# Side-chain swaps in a minibinder against an Alcaligenaceae head-tail adaptor protein

The site on the head-tail adaptor protein from Alcaligenaceae posed a mixed chemical problem. Its strands and loops presented several arginines and a lysine alongside a tryptophan, an aspartate and exposed backbone. A binder had to accommodate charged groups, which are costly to remove from water, on the same surface as a large aromatic ring.

Target sequence: MRAGPMNSRIAIQEEITTPDGGGGFVKTWQTVFSVWAHWKHQSMYERLQAMQLQSGVVHRLVVRYRDDITPKHRILYKGNAYQIRAVVNVNELNDKMELQVEEGVPT

Starting binder, a helical design of 85 residues: SLARAIRRELLSPTFSSPGEVSEVADDFISEYGRRNDDDIKKRFEALLDKADAKFDAAGPDEDNPNSPEAVRLMRAIIIRVLEAA

All structures and outcomes described here were computed, and none was tested by experiment. In each trial, a script applied one or more swaps to the best design so far.

Trial 1. The V24L variant was predicted to bind the target less avidly than the starting design. Binder V24, in helix 2, had only grazed target R2. With leucine, the complex could not be modelled with confidence, so no new contacts were available to explain the loss. The larger side chain may have disturbed local packing, and valine was retained.

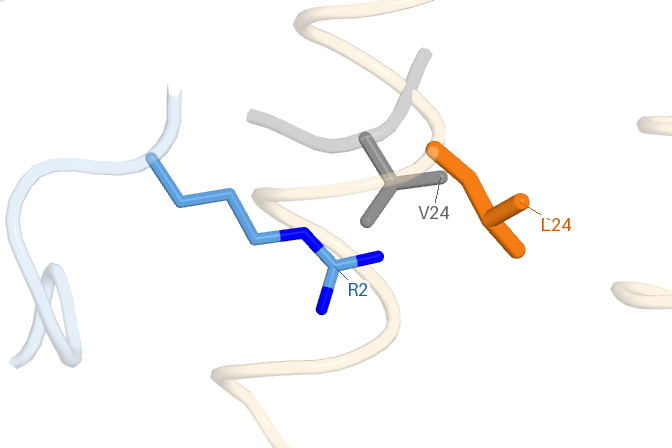
V24L laid onto the earlier design's pose near target R2, with the old side chain in gray, the new one in orange and the target residue in blue. Here and below, any dashes link polar atoms that lie close in one sampled model; the text counts only contacts that most of the models share.

Trial 2. The predicted interaction between the target and the N66Y variant suffered. Binder N66, in a loop, had formed a hydrogen bond to the backbone of target N7, whereas the variant had no reliable placement on the target. A bulky tyrosine probably could not reproduce a bond made by a short amide. The swap was discarded.

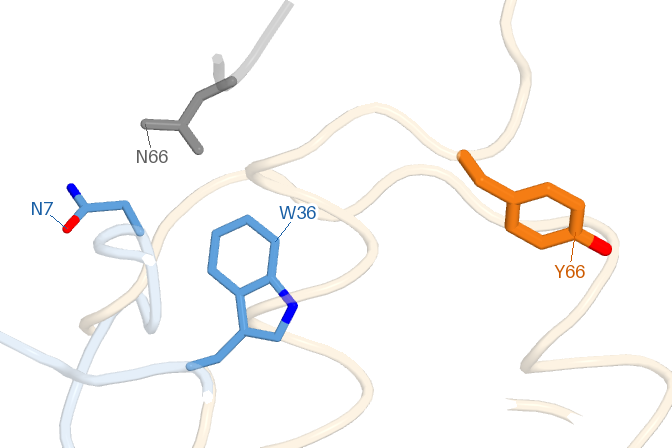
N66Y superimposed on the earlier design's pose, with target N7 and W36.

Trial 3. Introduced into the binder, P65I improved the predicted affinity. The loop proline had made no lasting contact with the target, while isoleucine packed against target W36. A branched hydrocarbon side chain can shield an indole ring from water, which plausibly accounted for the gain. This variant became the best design so far.

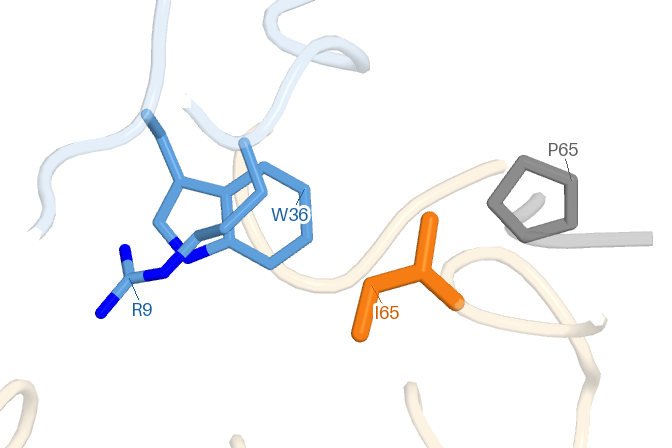
P65I with target R9 and W36.

Trial 4. The I65Q variant was expected to bind less avidly than the best design so far. Glutamine at this loop position lay against target R9 in place of W36. Binder E23 gained a hydrogen bond to the backbone of target A3, but binder S30 and R34 lost their polar contacts with target D95, and binder D49 lost its salt bridge to target R66. A polar amide appeared to be a poor substitute for nonpolar cover on the tryptophan, and I65 stayed.

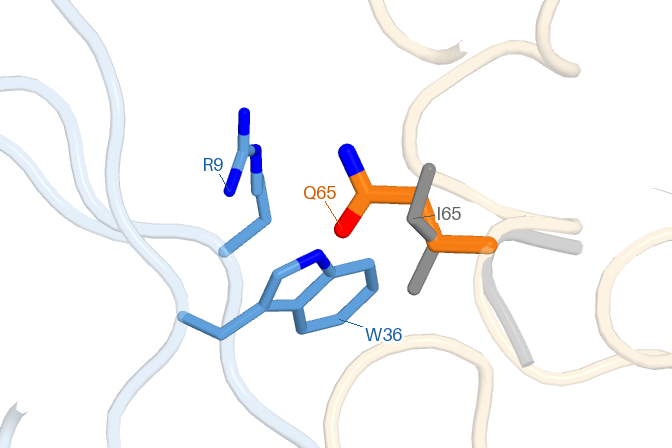
I65Q with target R9 and W36.

Trial 5. The modelled interaction with the target benefited from S22M. Serine in binder helix 2 had been in marginal contact with target R64, and methionine lightly touched both R64 and W36. The longer, flexible side chain may have added nonpolar cover between them, although such faint contacts were only a partial explanation. The swap was carried forward.

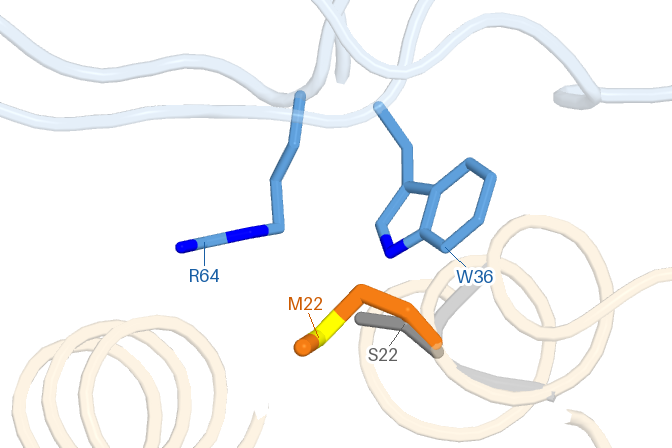
S22M with target W36 and R64.

Trial 6. Placed in the binder loop, I65R compromised the predicted affinity. Like glutamine, arginine left target W36 and rested against target R9. Binder N66 also stopped packing against target N7, while binder E45 gained a backbone hydrogen bond with target R64. The result again pointed to the value of nonpolar contact with the tryptophan, and repulsion between arginines may have added to the cost. Isoleucine was kept.

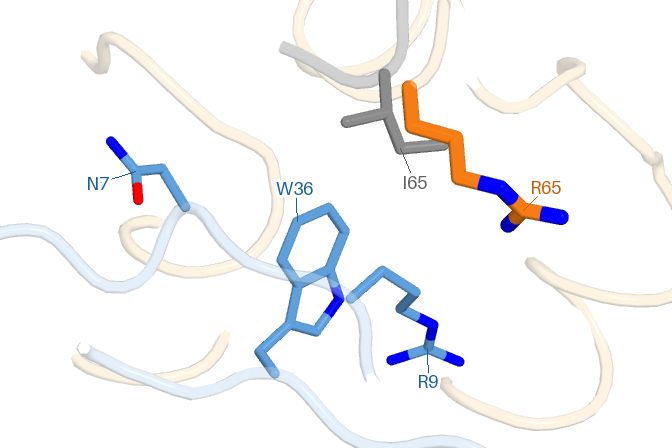
I65R with target N7, R9 and W36.

Trial 7. The P18A/D26Q/D52L variant was predicted to bind far less avidly than the best design so far. In binder helix 2, P18 had packed against target W36 and D26 against target R64. In helix 3, D52 had formed salt bridges with target R9 and R64 and a backbone hydrogen bond with R9. The variant yielded no dependable model of the complex and was dropped. Replacing a carboxylate between arginines with leucine was a plausible cause, but the effects of the three swaps could not be separated.

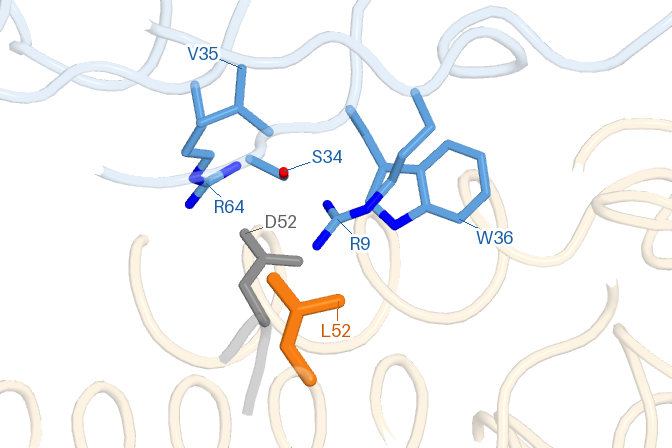
D52L with target R9, S34, V35, W36 and R64.

Trial 8. The computed interaction between the target and the S30N variant benefited. Serine in binder helix 2 had scarcely reached target D95, whereas asparagine packed against it. Binder K41 gained a salt bridge to D95 and a hydrogen bond to the backbone of target N94, and binder D26 gained a salt bridge to target R64. The gain may have come from these surrounding contacts as much as from the amide itself. N30 was adopted.

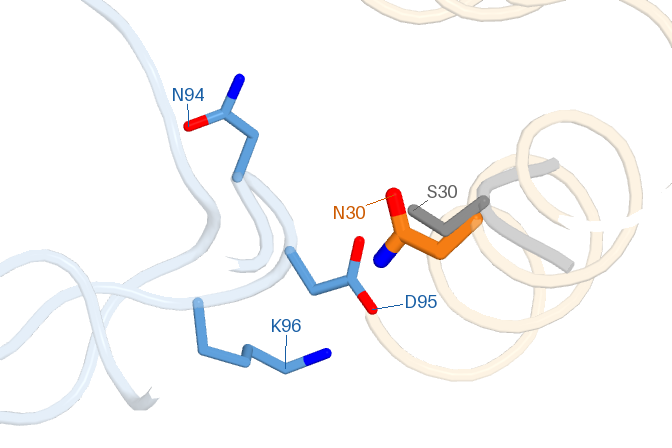
S30N with target N94, D95 and K96.

Trial 9. Introduced into a binder loop, T14E left the predicted affinity about the same. Neither threonine nor glutamate made a persistent contact with the target. Extra negative charge apparently offered little without a partner in reach, even against a basic site, and T14 remained.

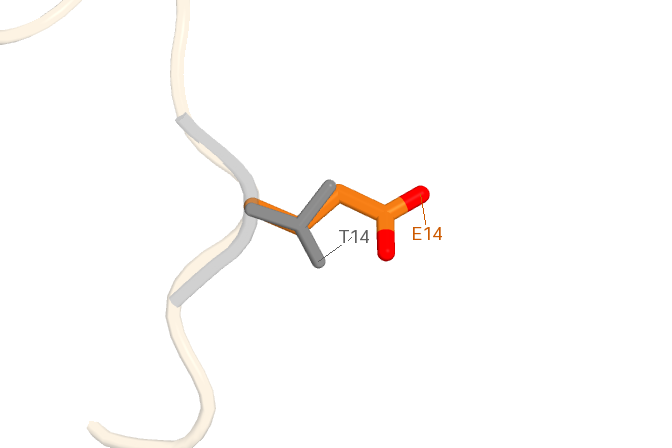
T14E, with no target residue close enough to be drawn.

Trial 10. The K54E variant was expected to bind about as well as the best design so far. This position in binder helix 3 did not engage the target with either charge. Elsewhere, binder D56 gained a hydrogen bond to the backbone of target S34, while binder E20, E23 and F55 lost contacts with target R2, A3 and R9, respectively. These shifts had no evident net effect, and the swap was not kept.

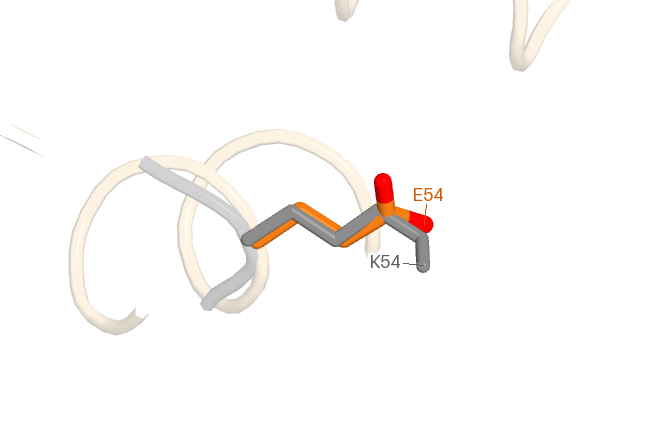
K54E, with no target residue near enough to appear.

Trial 11. The predicted interaction was essentially unaffected by D26S. Aspartate in binder helix 2 had formed a salt bridge with target R64, and serine simply packed against that arginine. Binder D52 gained a salt bridge to R64, which may have compensated. Binder D56 also gained a hydrogen bond to the backbone of target S34, while binder E20 lost its salt bridge to target R2 and binder E23 lost contacts with target R2 and A3. The best design so far was unchanged.

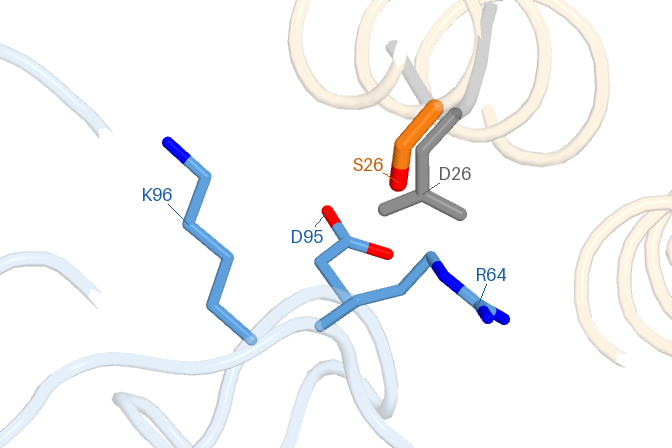
D26S with target R64, D95 and K96.

Trial 12. With S17E in the binder, the modelled affinity was conserved. The loop serine had hydrogen-bonded to the backbone of target M6 and packed against target N7, and glutamate kept only the packing. Contacts around target R64 were rearranged, its salt bridge with binder D26 giving way to one with D52, and binder M22 settled against target W36. The serine's hydrogen bond thus seemed dispensable or offset by these changes. S17 was retained.

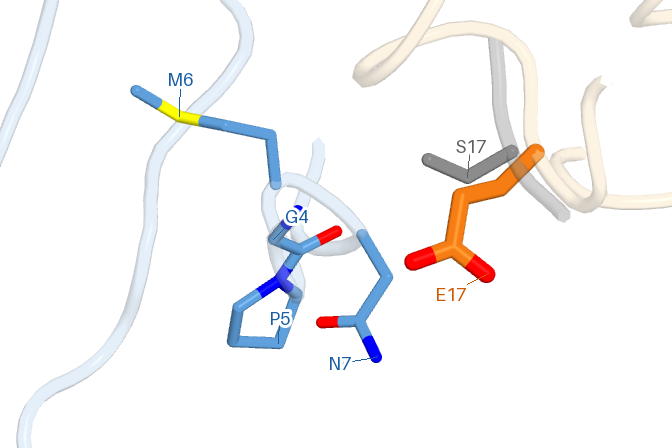
S17E with target G4, P5, M6 and N7.

Trial 13. The E23A variant was predicted to bind about as avidly as the best design so far. Glutamate in binder helix 2 had lain against target R2, A3 and M6 and hydrogen-bonded to the A3 backbone, whereas alanine only brushed A3 and M6. These contacts with the target's N-terminal segment therefore appeared to contribute little. The swap was not carried forward.

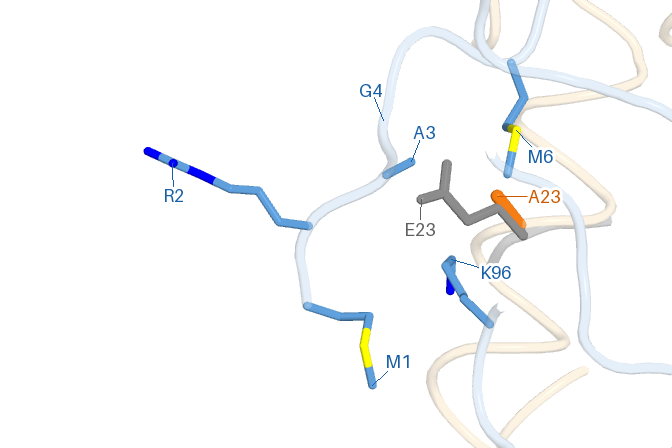
E23A with target M1, R2, A3, G4, M6 and K96.

Trial 14. The modelled interaction between the target and the P13R/D26S/E45Q variant benefited. Binder loop position 13 had no stable target contact before or after. In helix 2, S26 again traded a salt bridge with target R64 for packing, and binder D52 again took up such a bridge. In helix 3, Q45 kept the backbone hydrogen bond with R64 and added one through its side chain. Binder E20 and E23 lost contacts with target R2, and binder M74 loosened from target W36. Because D26S alone had been neutral, the new hydrogen bond was a reasonable explanation, but neither E45Q nor P13R was tested alone. All three swaps were carried forward.

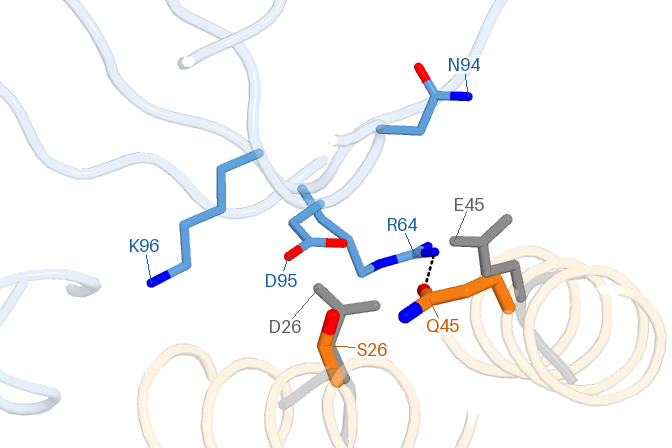
E45Q and D26S with target R64, N94, D95 and K96.

Trial 15. Introduced into binder helix 3, D49P severely compromised the predicted affinity. Aspartate had formed salt bridges with target R64 and R66, while proline made only glancing contact with R64. Binder M22, K41 and D52 also lost contacts with target R64, D95 and R9, respectively, and gains at binder E23, N30 and M74 did not make up the difference. Proline both removes the charge and lacks the backbone NH that sustains a helix, so either effect could have contributed. D49 was kept.

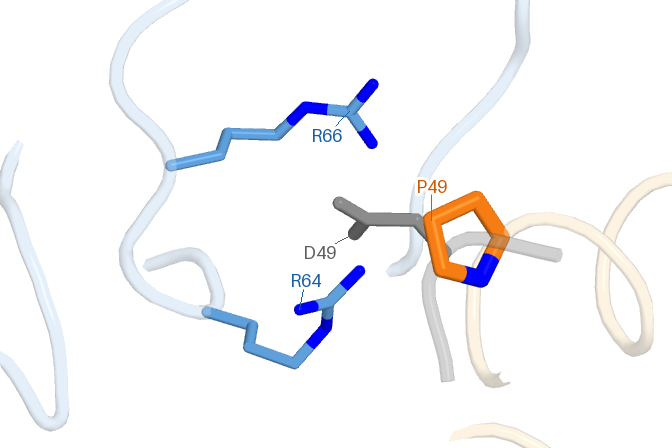
D49P with target R64 and R66.

Trial 16. The N30S variant was expected to bind about as well as the best design so far. Restored to binder helix 2, serine packed against target D95 as asparagine had, and also hydrogen-bonded to it. The advantage of asparagine in trial 8 thus seemed to depend on the rest of the design, since serine had then hardly reached D95. N30 stayed in place.

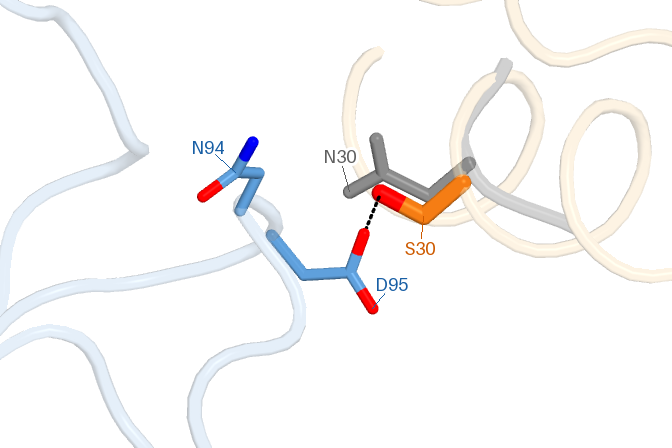
N30S with target N94 and D95.

Trial 17. The predicted interaction between the target and the M74R variant suffered greatly. Methionine in binder helix 4 had only skimmed target W36, and arginine packed against it. Binder S17 and E23 lost their contacts with target M6, with S17 switching from packing to hydrogen bonding at target N7 and E23 moving onto target G4. Binder D56 gained packing against target R9. These contacts did not readily explain so large a loss, although a charge may have been costly among the nonpolar groups around the tryptophan. The swap was rejected.

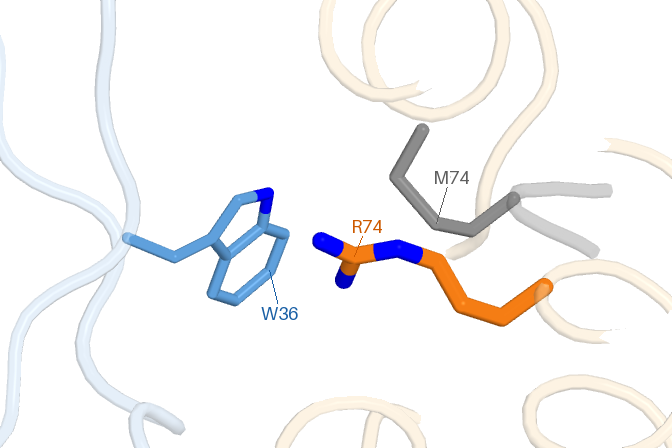
M74R with target W36.

Trial 18. Placed in binder helix 2, E20V conserved the computed affinity. Glutamate had rested against target A3 and G4, whereas valine made slight contact with target P5 and M6, and binder E23 gained packing against target K96. As in trial 13, the edge facing the target's N-terminus appeared tolerant of change. E20 was retained.

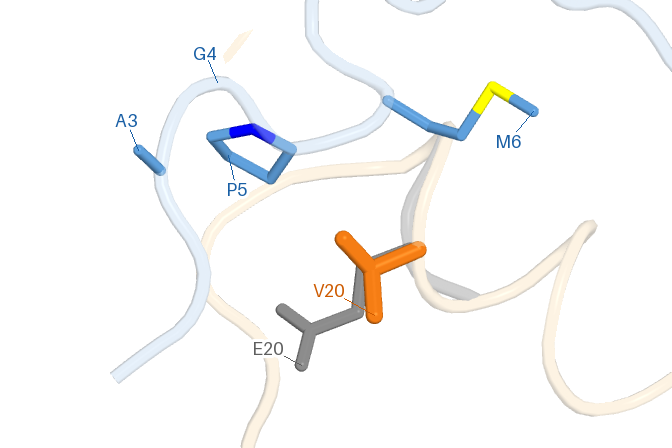
E20V with target A3, G4, P5 and M6.

The best design overall came from trial 14 and carried P13R/S22M/D26S/S30N/E45Q/P65I. It was predicted to bind far better than the starting design, and its interface was modelled with confidence.

Final sequence: SLARAIRRELLSRTFSSPGEVMEVASDFINEYGRRNDDDIKKRFQALLDKADAKFDAAGPDEDNINSPEAVRLMRAIIIRVLEAA

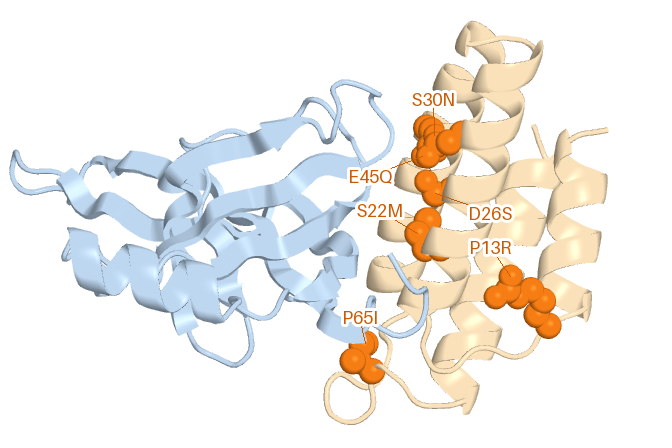
The whole final complex, with the target in pale blue, the binder in pale orange and the side chains that differ from the start as orange spheres.

The predictions favored a binder that met target W36 with nonpolar side chains. Binder P18, F55 and I65 covered the ring in the final model, with M74 nearby. The evidence was clearest at position 65, where isoleucine outperformed proline, glutamine and arginine. Methionine was also preferred to serine at binder position 22, where it finally lay against target R64.

Around the target's arginines, the favored design placed carboxylates along helix 3. Binder D49 paired with target R64 and R66, D52 with R9 and R64, and D56 with R9, although none was tested by a single conservative swap. Binder Q45 added hydrogen bonding to R64, and position 26 accepted aspartate or serine. At the margins, the models favored the short amide of binder N66 against the backbone of target N7, and they met target D95 with binder R34, K41 and a small polar residue at position 30.

Predicted binding changed little with the swaps tried at binder positions 17, 20 and 23, or with added negative charge away from the interface. The changes to avoid, according to the predictions, were polar or charged replacements for binder I65 and M74 beside the tryptophan, added bulk at V24 or N66, proline in place of D49, and the combined replacement of P18, D26 and D52.